A nanobody against a helical surface of a peptidase

The surface covered by this nanobody (VHH) lay on the helices of a peptidase. It combined a hydrophobic patch of tryptophan, valine and leucine with charged and polar side chains. No binding was measured: every structure and outcome described here came from computational prediction.

Target sequence: MWLNESENELRRDLQSVASDLRWSAVELLRIAEQLRLAGNDVDAHAALRLCDLFQGDEQRLAGYAEEVKAKAISRKPHDPPENDKPRRTGA

Starting nanobody: QVQLVETGGGLVQAGGSLRLSCAASGRISLILMSAWFRQAPGTEREFVALINKNGRTMYADSVKGRFVISRDNDKNMAYLQMNSLKSEDTAIYYCGAVVVLDDDDDDDDDHYLYWGQGTQVTVSS

Modelled complex:
């Protein structure tokens, strides 16, 4: 079973935001270490908590992308543009 | 309160493999994530790999496909399997962990970051 164009766009968007959260979590870990080395334990703790929260959010969004792939989440096909070809020929 | 100890470093020829271990000891309630960073002479410490409490992993682009991070929650261990080693992988490797401490009188849910002393990995060509 294949995904329509709108579903492929949704899956890619979810994966992209999840990727941003993954890399942001790594940056927060690096920032927390710099704050700890500077003796700013309060902000280091906050950065580590955000790191953990972003990893949880990443897992949730990546899970939604998997649900789109599995058709557990679906999206209506968008209307084709007036000047465009049918989305799938021969299907 | 928490001590991390790396083992498994050493000298290896290019193309070879090593497995690093990181043992965490102390009063730990939960290890939220374990990570490996590395530092070569004259460079800043760089991210290598991370594994969180749910088993999700992240890798720096330079090691993706060659390194595998894993963890054993029952033993408070993290591992870095390093395959297809290159001379550019030569560095001191540090394990780090973000933990919640096991404190009987503490209702503090703060997260604490600890690092090991590092283990040398040298890849000869």

Residues are numbered sequentially along each chain, not by an antibody scheme. At the outset, framework residues Phe37 and Phe47 covered the target's Trp23, Val26 and Leu29. CDR2 reached target Arg22 and the stretch from Asp52 to Gln59, while CDR3 lay over His45, Leu48 and Arg49. Each variant was made from, and compared with, the best design so far, called the incumbent. All edits were in the nanobody.

1. Met58 to Ile, in CDR2, was predicted to be beneficial. Both side chains packed against target Arg22, Trp23 and Val26, but the stiffer, β-branched isoleucine may have fitted this largely nonpolar patch at a lower cost in flexibility. The nanobody's Asn52 also gained a hydrogen bond to target Gln55. The edit was carried forward.

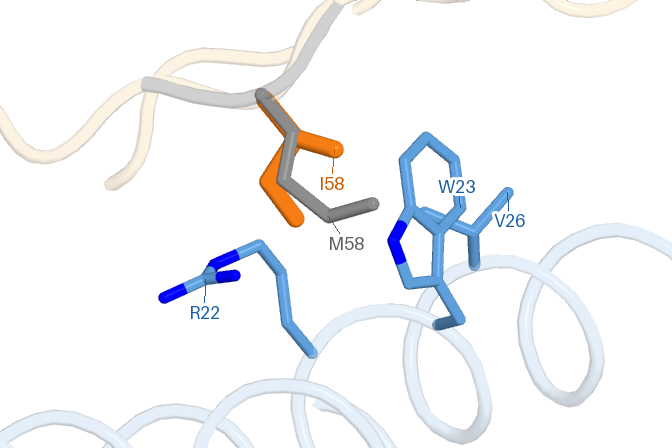
Met58 to Ile beside target Arg22, Trp23 and Val26, with the old side chain gray, the new one orange and target residues blue. Each close-up shows one of several predicted models, with close polar atoms joined by dashes; only those that persist from model to model count as bonds in the text.

2. With His111 to Phe, in CDR3, computed binding went up. Histidine had rested on target Leu48 and Arg49; phenylalanine kept these contacts, reached Asp52 and made a backbone hydrogen bond to His45. The larger, less polar ring probably covered the leucine and the arginine's aliphatic stem better. This variant became the incumbent.

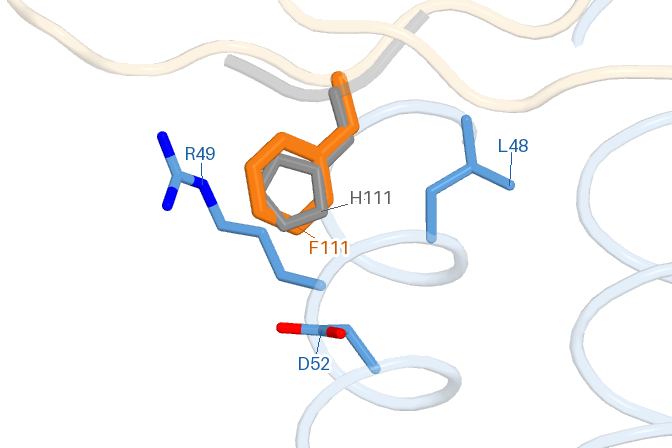
His111 to Phe with target Leu48, Arg49 and Asp52.

3. Leu32 to Val in CDR1, together with Tyr59 to Met in CDR2, outperformed the incumbent in silico. Valine packed against target Asp52, which leucine had only grazed, while methionine, like tyrosine, scarcely reached Trp23. The nanobody's Met33 lost contact with target Gln55. Neither edit could be credited alone, and both were kept.

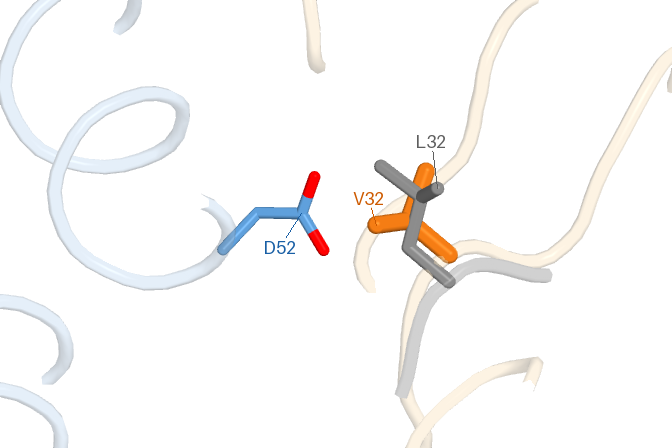
Leu32 to Val next to target Asp52.

4. Arg56 to Tyr, in CDR2, was predicted to be deleterious. Arginine had formed a salt bridge with target Glu58 and packed on Gln59, although it lay near the like charge of Arg22. Tyrosine touched both partners and hydrogen-bonded to Glu58, but a rigid, neutral ring was apparently a poor substitute. Arg56 stayed.

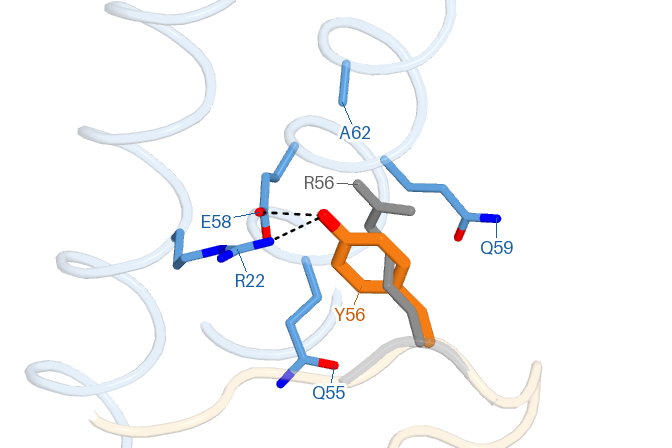
Arg56 to Tyr among target Arg22, Gln55, Glu58, Gln59 and Ala62.

5. Arg56 to Ile underperformed in silico. Only the packing on target Gln59 survived, since a hydrocarbon side chain had no polar group to offer Glu58. Relief from the nearby charge of target Arg22 seemingly did not compensate, and the edit was dropped.

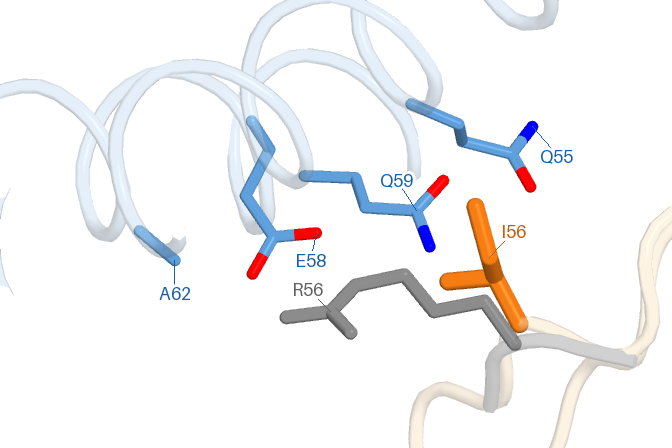
Arg56 to Ile near target Gln55, Glu58, Gln59 and Ala62.

6. On changing Leu50 to Pro in CDR2, the modelled interface deteriorated sharply. Leucine had packed against target Gln55, whereas the variant could not be placed on the target with confidence. Proline lacks an amide hydrogen and restricts the backbone, so it may have disturbed the strand leading into the loop.

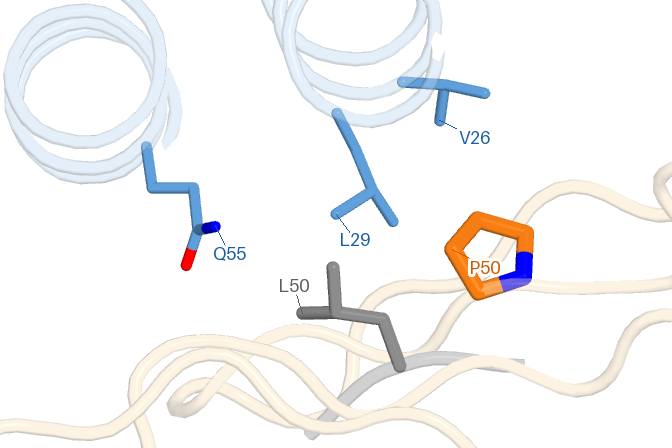
Leu50 to Pro with target Val26, Leu29 and Gln55.

7. Leu50 to Gln sent computed binding far down. Glutamine hydrogen-bonded to target Gln55, as did the backbone at nanobody Arg56, but Asn52 exchanged its own bond to Gln55 for simple packing, and Phe37 lost target Arg30. Burying an amide near the hydrophobic patch plausibly cost more than the new bonds returned.

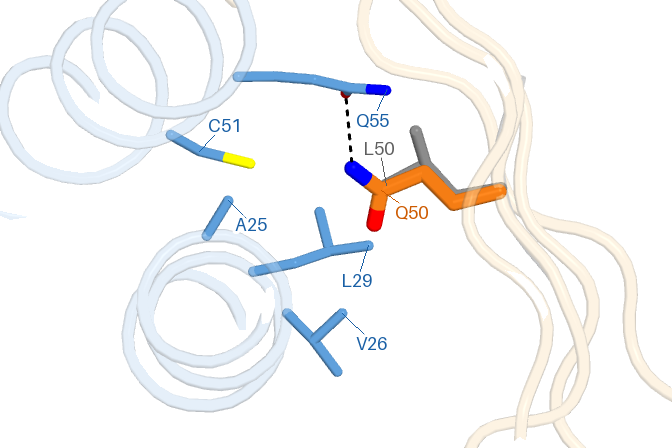
Leu50 to Gln among target Ala25, Val26, Leu29, Cys51 and Gln55.

8. Leu50 to Ile was predicted to be neutral. Packing shifted from target Gln55 to Val26 and Leu29, and the hydrogen bond from nanobody Asn52 to Gln55 was lost. The exchange appeared even, suggesting that an aliphatic side chain of this size mattered more than its exact partners. The incumbent kept leucine.

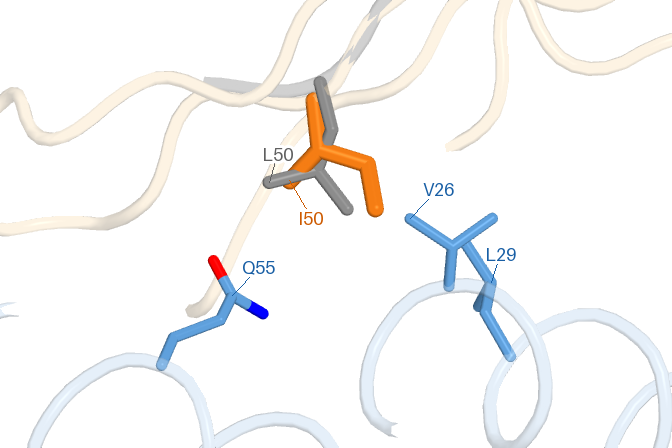
Leu50 to Ile with target Val26, Leu29 and Gln55.

9. Tyr112 to Trp, in CDR3, left computed binding essentially unchanged. Either ring lay against target His45, and the larger indole found no new partner. The edit was not retained.

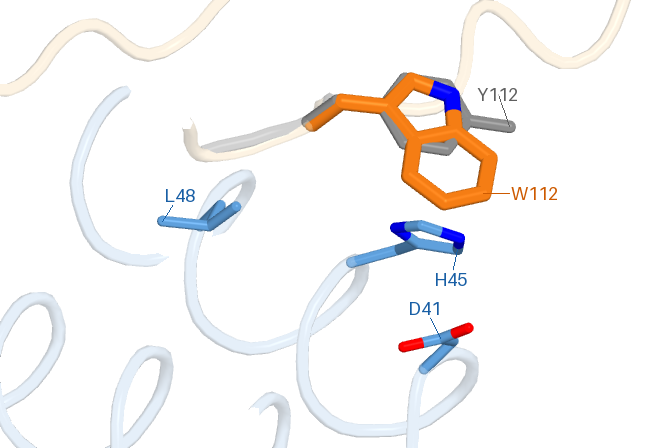
Tyr112 to Trp near target Asp41, His45 and Leu48.

10. Phe111 to Glu was predicted to be strongly deleterious. The backbone bond to target His45 and the packing on Leu48 persisted, but packing on Arg49 and Asp52 disappeared, and the new carboxylate sat close to that of Asp52. Lost coverage and repulsion probably outweighed the contacts that nanobody Met33 and Arg56 gained with Gln55 and Glu58, respectively.

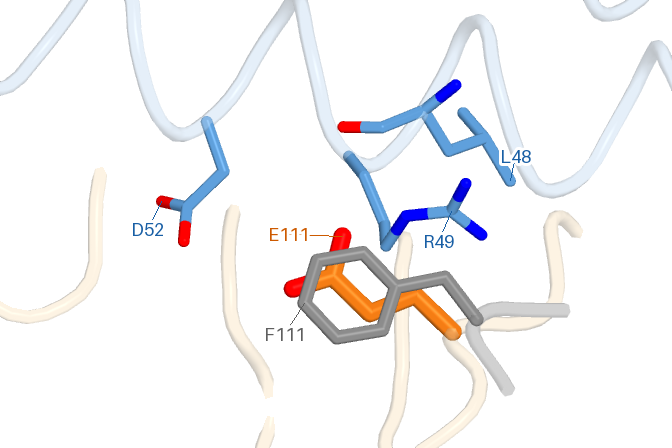
Phe111 to Glu facing target Leu48, Arg49 and Asp52.

11. Leu50 to Phe underperformed by a wide margin in silico. The ring kept the contact with target Gln55 and added Val26, so the contacts alone did not explain the loss. A site that accepted leucine and isoleucine may have been too tight for a broad, flat side chain.

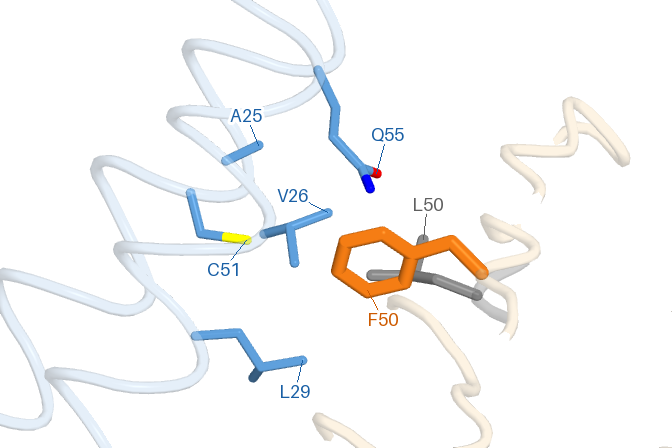
Leu50 to Phe among target Ala25, Val26, Leu29, Cys51 and Gln55.

12. When Asn52 to Tyr in CDR2 was combined with Leu113 to Thr in CDR3, the modelled interface deteriorated greatly. Tyrosine packed on target Gln55 in place of asparagine's hydrogen bond. Leucine had sat against Leu29, Glu33 and Leu48, whereas the shorter threonine only brushed Glu33, Arg36 and Leu48. Elsewhere, nanobody Asn54 gained a hydrogen bond to Gln59 and Asp110 lost His45. Weaker hydrophobic packing was a plausible cause, but the two edits could not be separated.

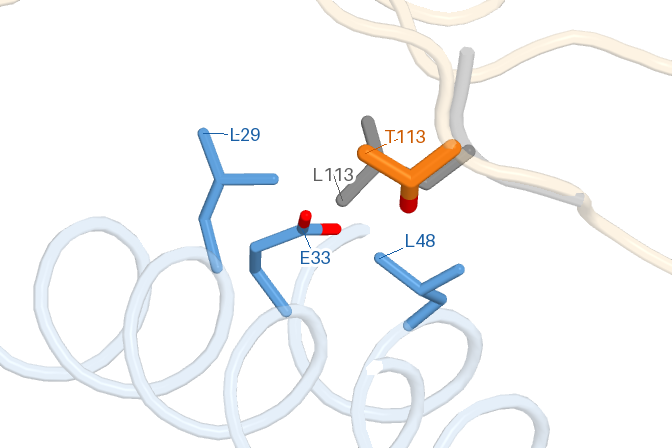
Leu113 to Thr with target Leu29, Glu33 and Leu48.

13. Asp110 to His, in CDR3, made no appreciable difference in silico. Both residues packed against target His45, which suggested that the contact did not depend on a negative charge. Aspartate was kept.

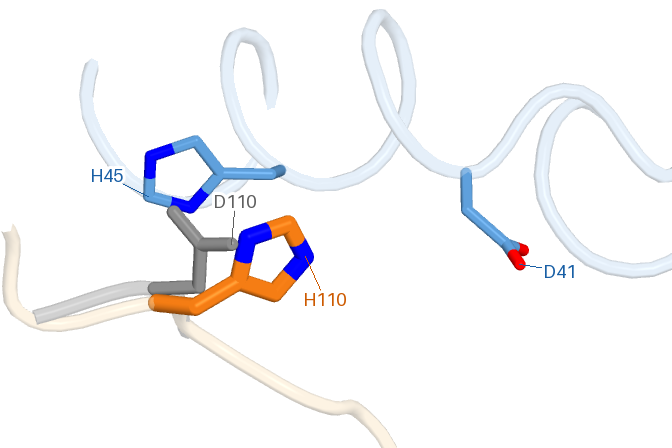
Asp110 to His beside target Asp41 and His45.

14. Computed binding fell steeply with Ile58 to Leu. Leucine still met target Arg22 and Trp23 but lost Val26, which both isoleucine and the original methionine had reached. Because leucine and isoleucine are isomers, the likely cause was shape: moving the branch outward seemed to spoil the fit to the valine.

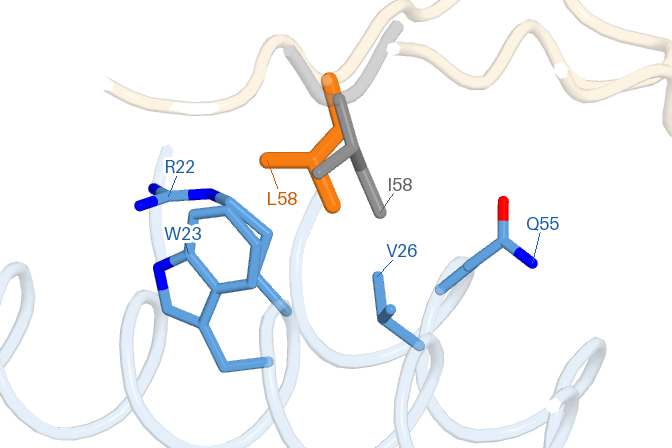
Ile58 to Leu with target Arg22, Trp23, Val26 and Gln55.

15. Met59 to Ile was predicted to be neutral. Each side chain made only glancing contact with target Trp23, as expected of a position at the margin of the interface. The incumbent was unchanged.

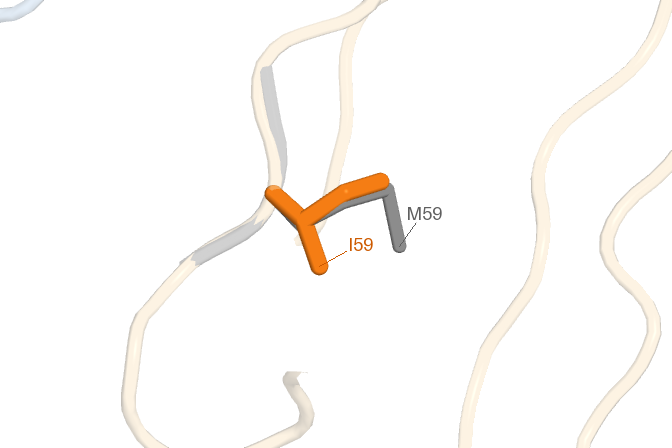
Met59 to Ile, with no target residue close enough to be drawn.

16. Val98 to Ile with Phe111 to Leu, both in CDR3, was predicted to be highly deleterious. Isoleucine added target Leu29 to valine's contact with Leu48. Leucine at 111 kept Leu48 and the backbone bond to His45 but relinquished Arg49 and Asp52, and nanobody Met33 also lost Asp52. Removal of the ring may have been responsible, though crowding at 98 could not be excluded.

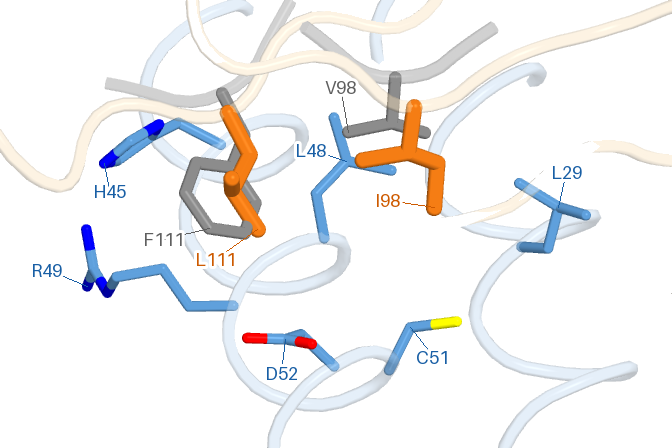
Val98 to Ile and Phe111 to Leu with target Leu29, His45, Leu48, Arg49, Cys51 and Asp52.

17. Arg56 to Gln, paired with Tyr112 to Phe, performed on a par with the incumbent in silico. Glutamine replaced the salt bridge to target Glu58 with a hydrogen bond, and left Gln59 to pack on Gln55 and bond to its backbone. Phenylalanine preserved the contact with His45. A flexible polar side chain may therefore have sufficed at 56, although the second edit could have masked a cost. Neither was adopted.

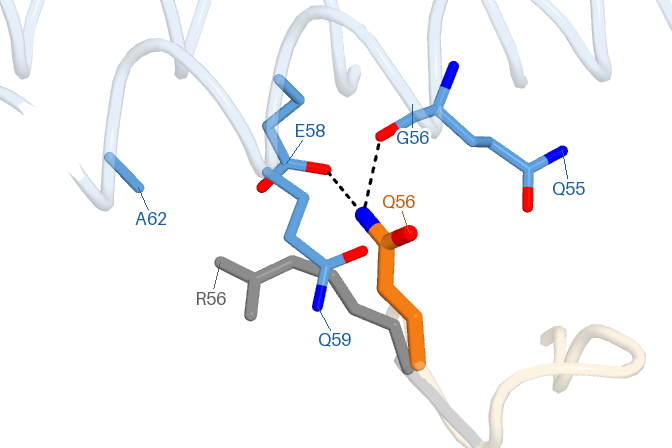
Arg56 to Gln near target Gln55, Glu58, Gln59 and Ala62.

18. After Phe111 to Val, computed binding went down markedly. Valine retained target Leu48 and the backbone bond to His45 but fell short of Arg49 and Asp52. Since this edit stood alone and introduced no charge, it suggested that hydrophobicity was insufficient without the ring's reach.

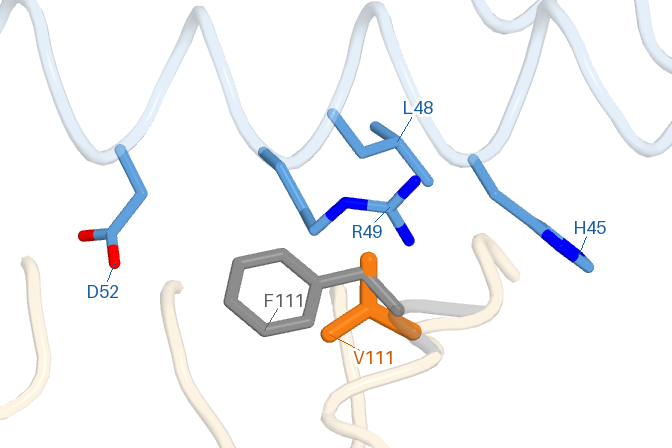
Phe111 to Val with target His45, Leu48, Arg49 and Asp52.

19. Asn52 to Lys together with Leu113 to Asp severely underperformed in silico. No reliable binding arrangement emerged, so new contacts could not be assigned. Lysine removed the amide that had bonded to target Gln55, while aspartate put a negative charge where leucine had met Leu29, Leu48 and the acidic Glu33. Either edit might have been disruptive.

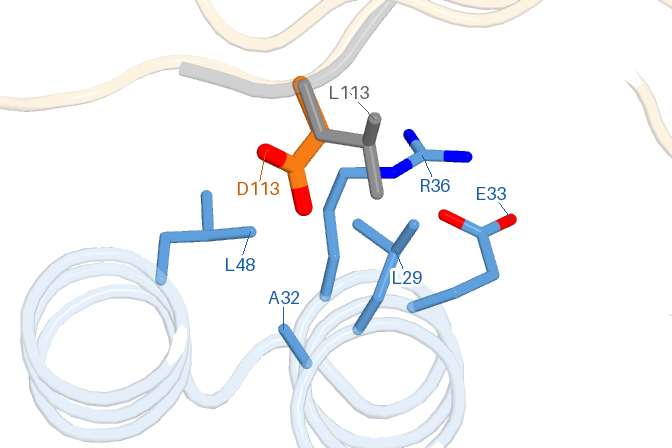
Leu113 to Asp, with the variant superimposed on the earlier design's pose, near target Leu29, Glu33, Arg36 and Leu48.

The best design overall was variant 3, which carried Leu32 to Val, Met58 to Ile, Tyr59 to Met and His111 to Phe. It far outperformed the starting nanobody in silico, and its interface was predicted with confidence.

Final nanobody: QVQLVETGGGLVQAGGSLRLSCAASGRISLIVMSAWFRQAPGTEREFVALINKNGRTIMADSVKGRFVISRDNDKNMAYLQMNSLKSEDTAIYYCGAVVVLDDDDDDDDDFYLYWGQGTQVTVSS

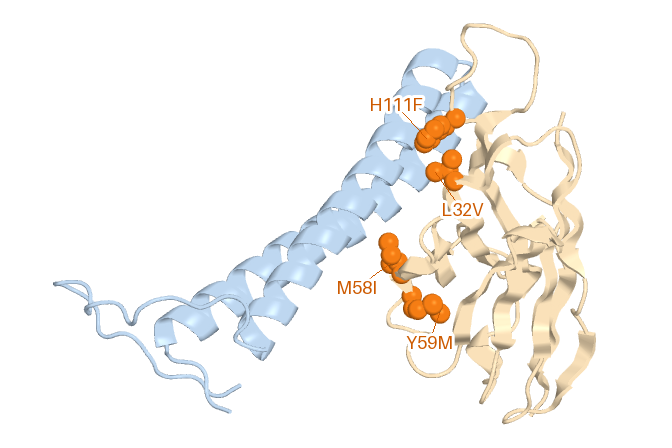
The final complex, with the target pale blue, the nanobody pale orange and side chains that differ from the start as orange spheres.

For this target, the predictions favored closely fitted nonpolar side chains at three nanobody positions: isoleucine at 58 against target Arg22, Trp23 and Val26; phenylalanine at 111 across Leu48, Arg49 and Asp52; and leucine or isoleucine at 50, between Gln55 and the hydrophobic patch. At 56 they favored arginine, or possibly glutamine, facing target Glu58. Nanobody Leu113 and Asn52 appeared worth keeping, and Val32 came with an improvement, although all were edited only in pairs. Unedited support came from nanobody Phe37 and Phe47 on the hydrophobic patch, Lys53 in a salt bridge with target Asp52, and Trp115 hydrogen-bonded to Glu33.

Positions 59, 110 and 112 tolerated the substitutions tried, with no predicted gain from any single edit. The predictions disfavored proline, glutamine or phenylalanine at 50, tyrosine or isoleucine at 56, leucine at 58, and a small or acidic residue at 111. Throughout, they favored suitable size, shape and polarity over the mere addition of a contact.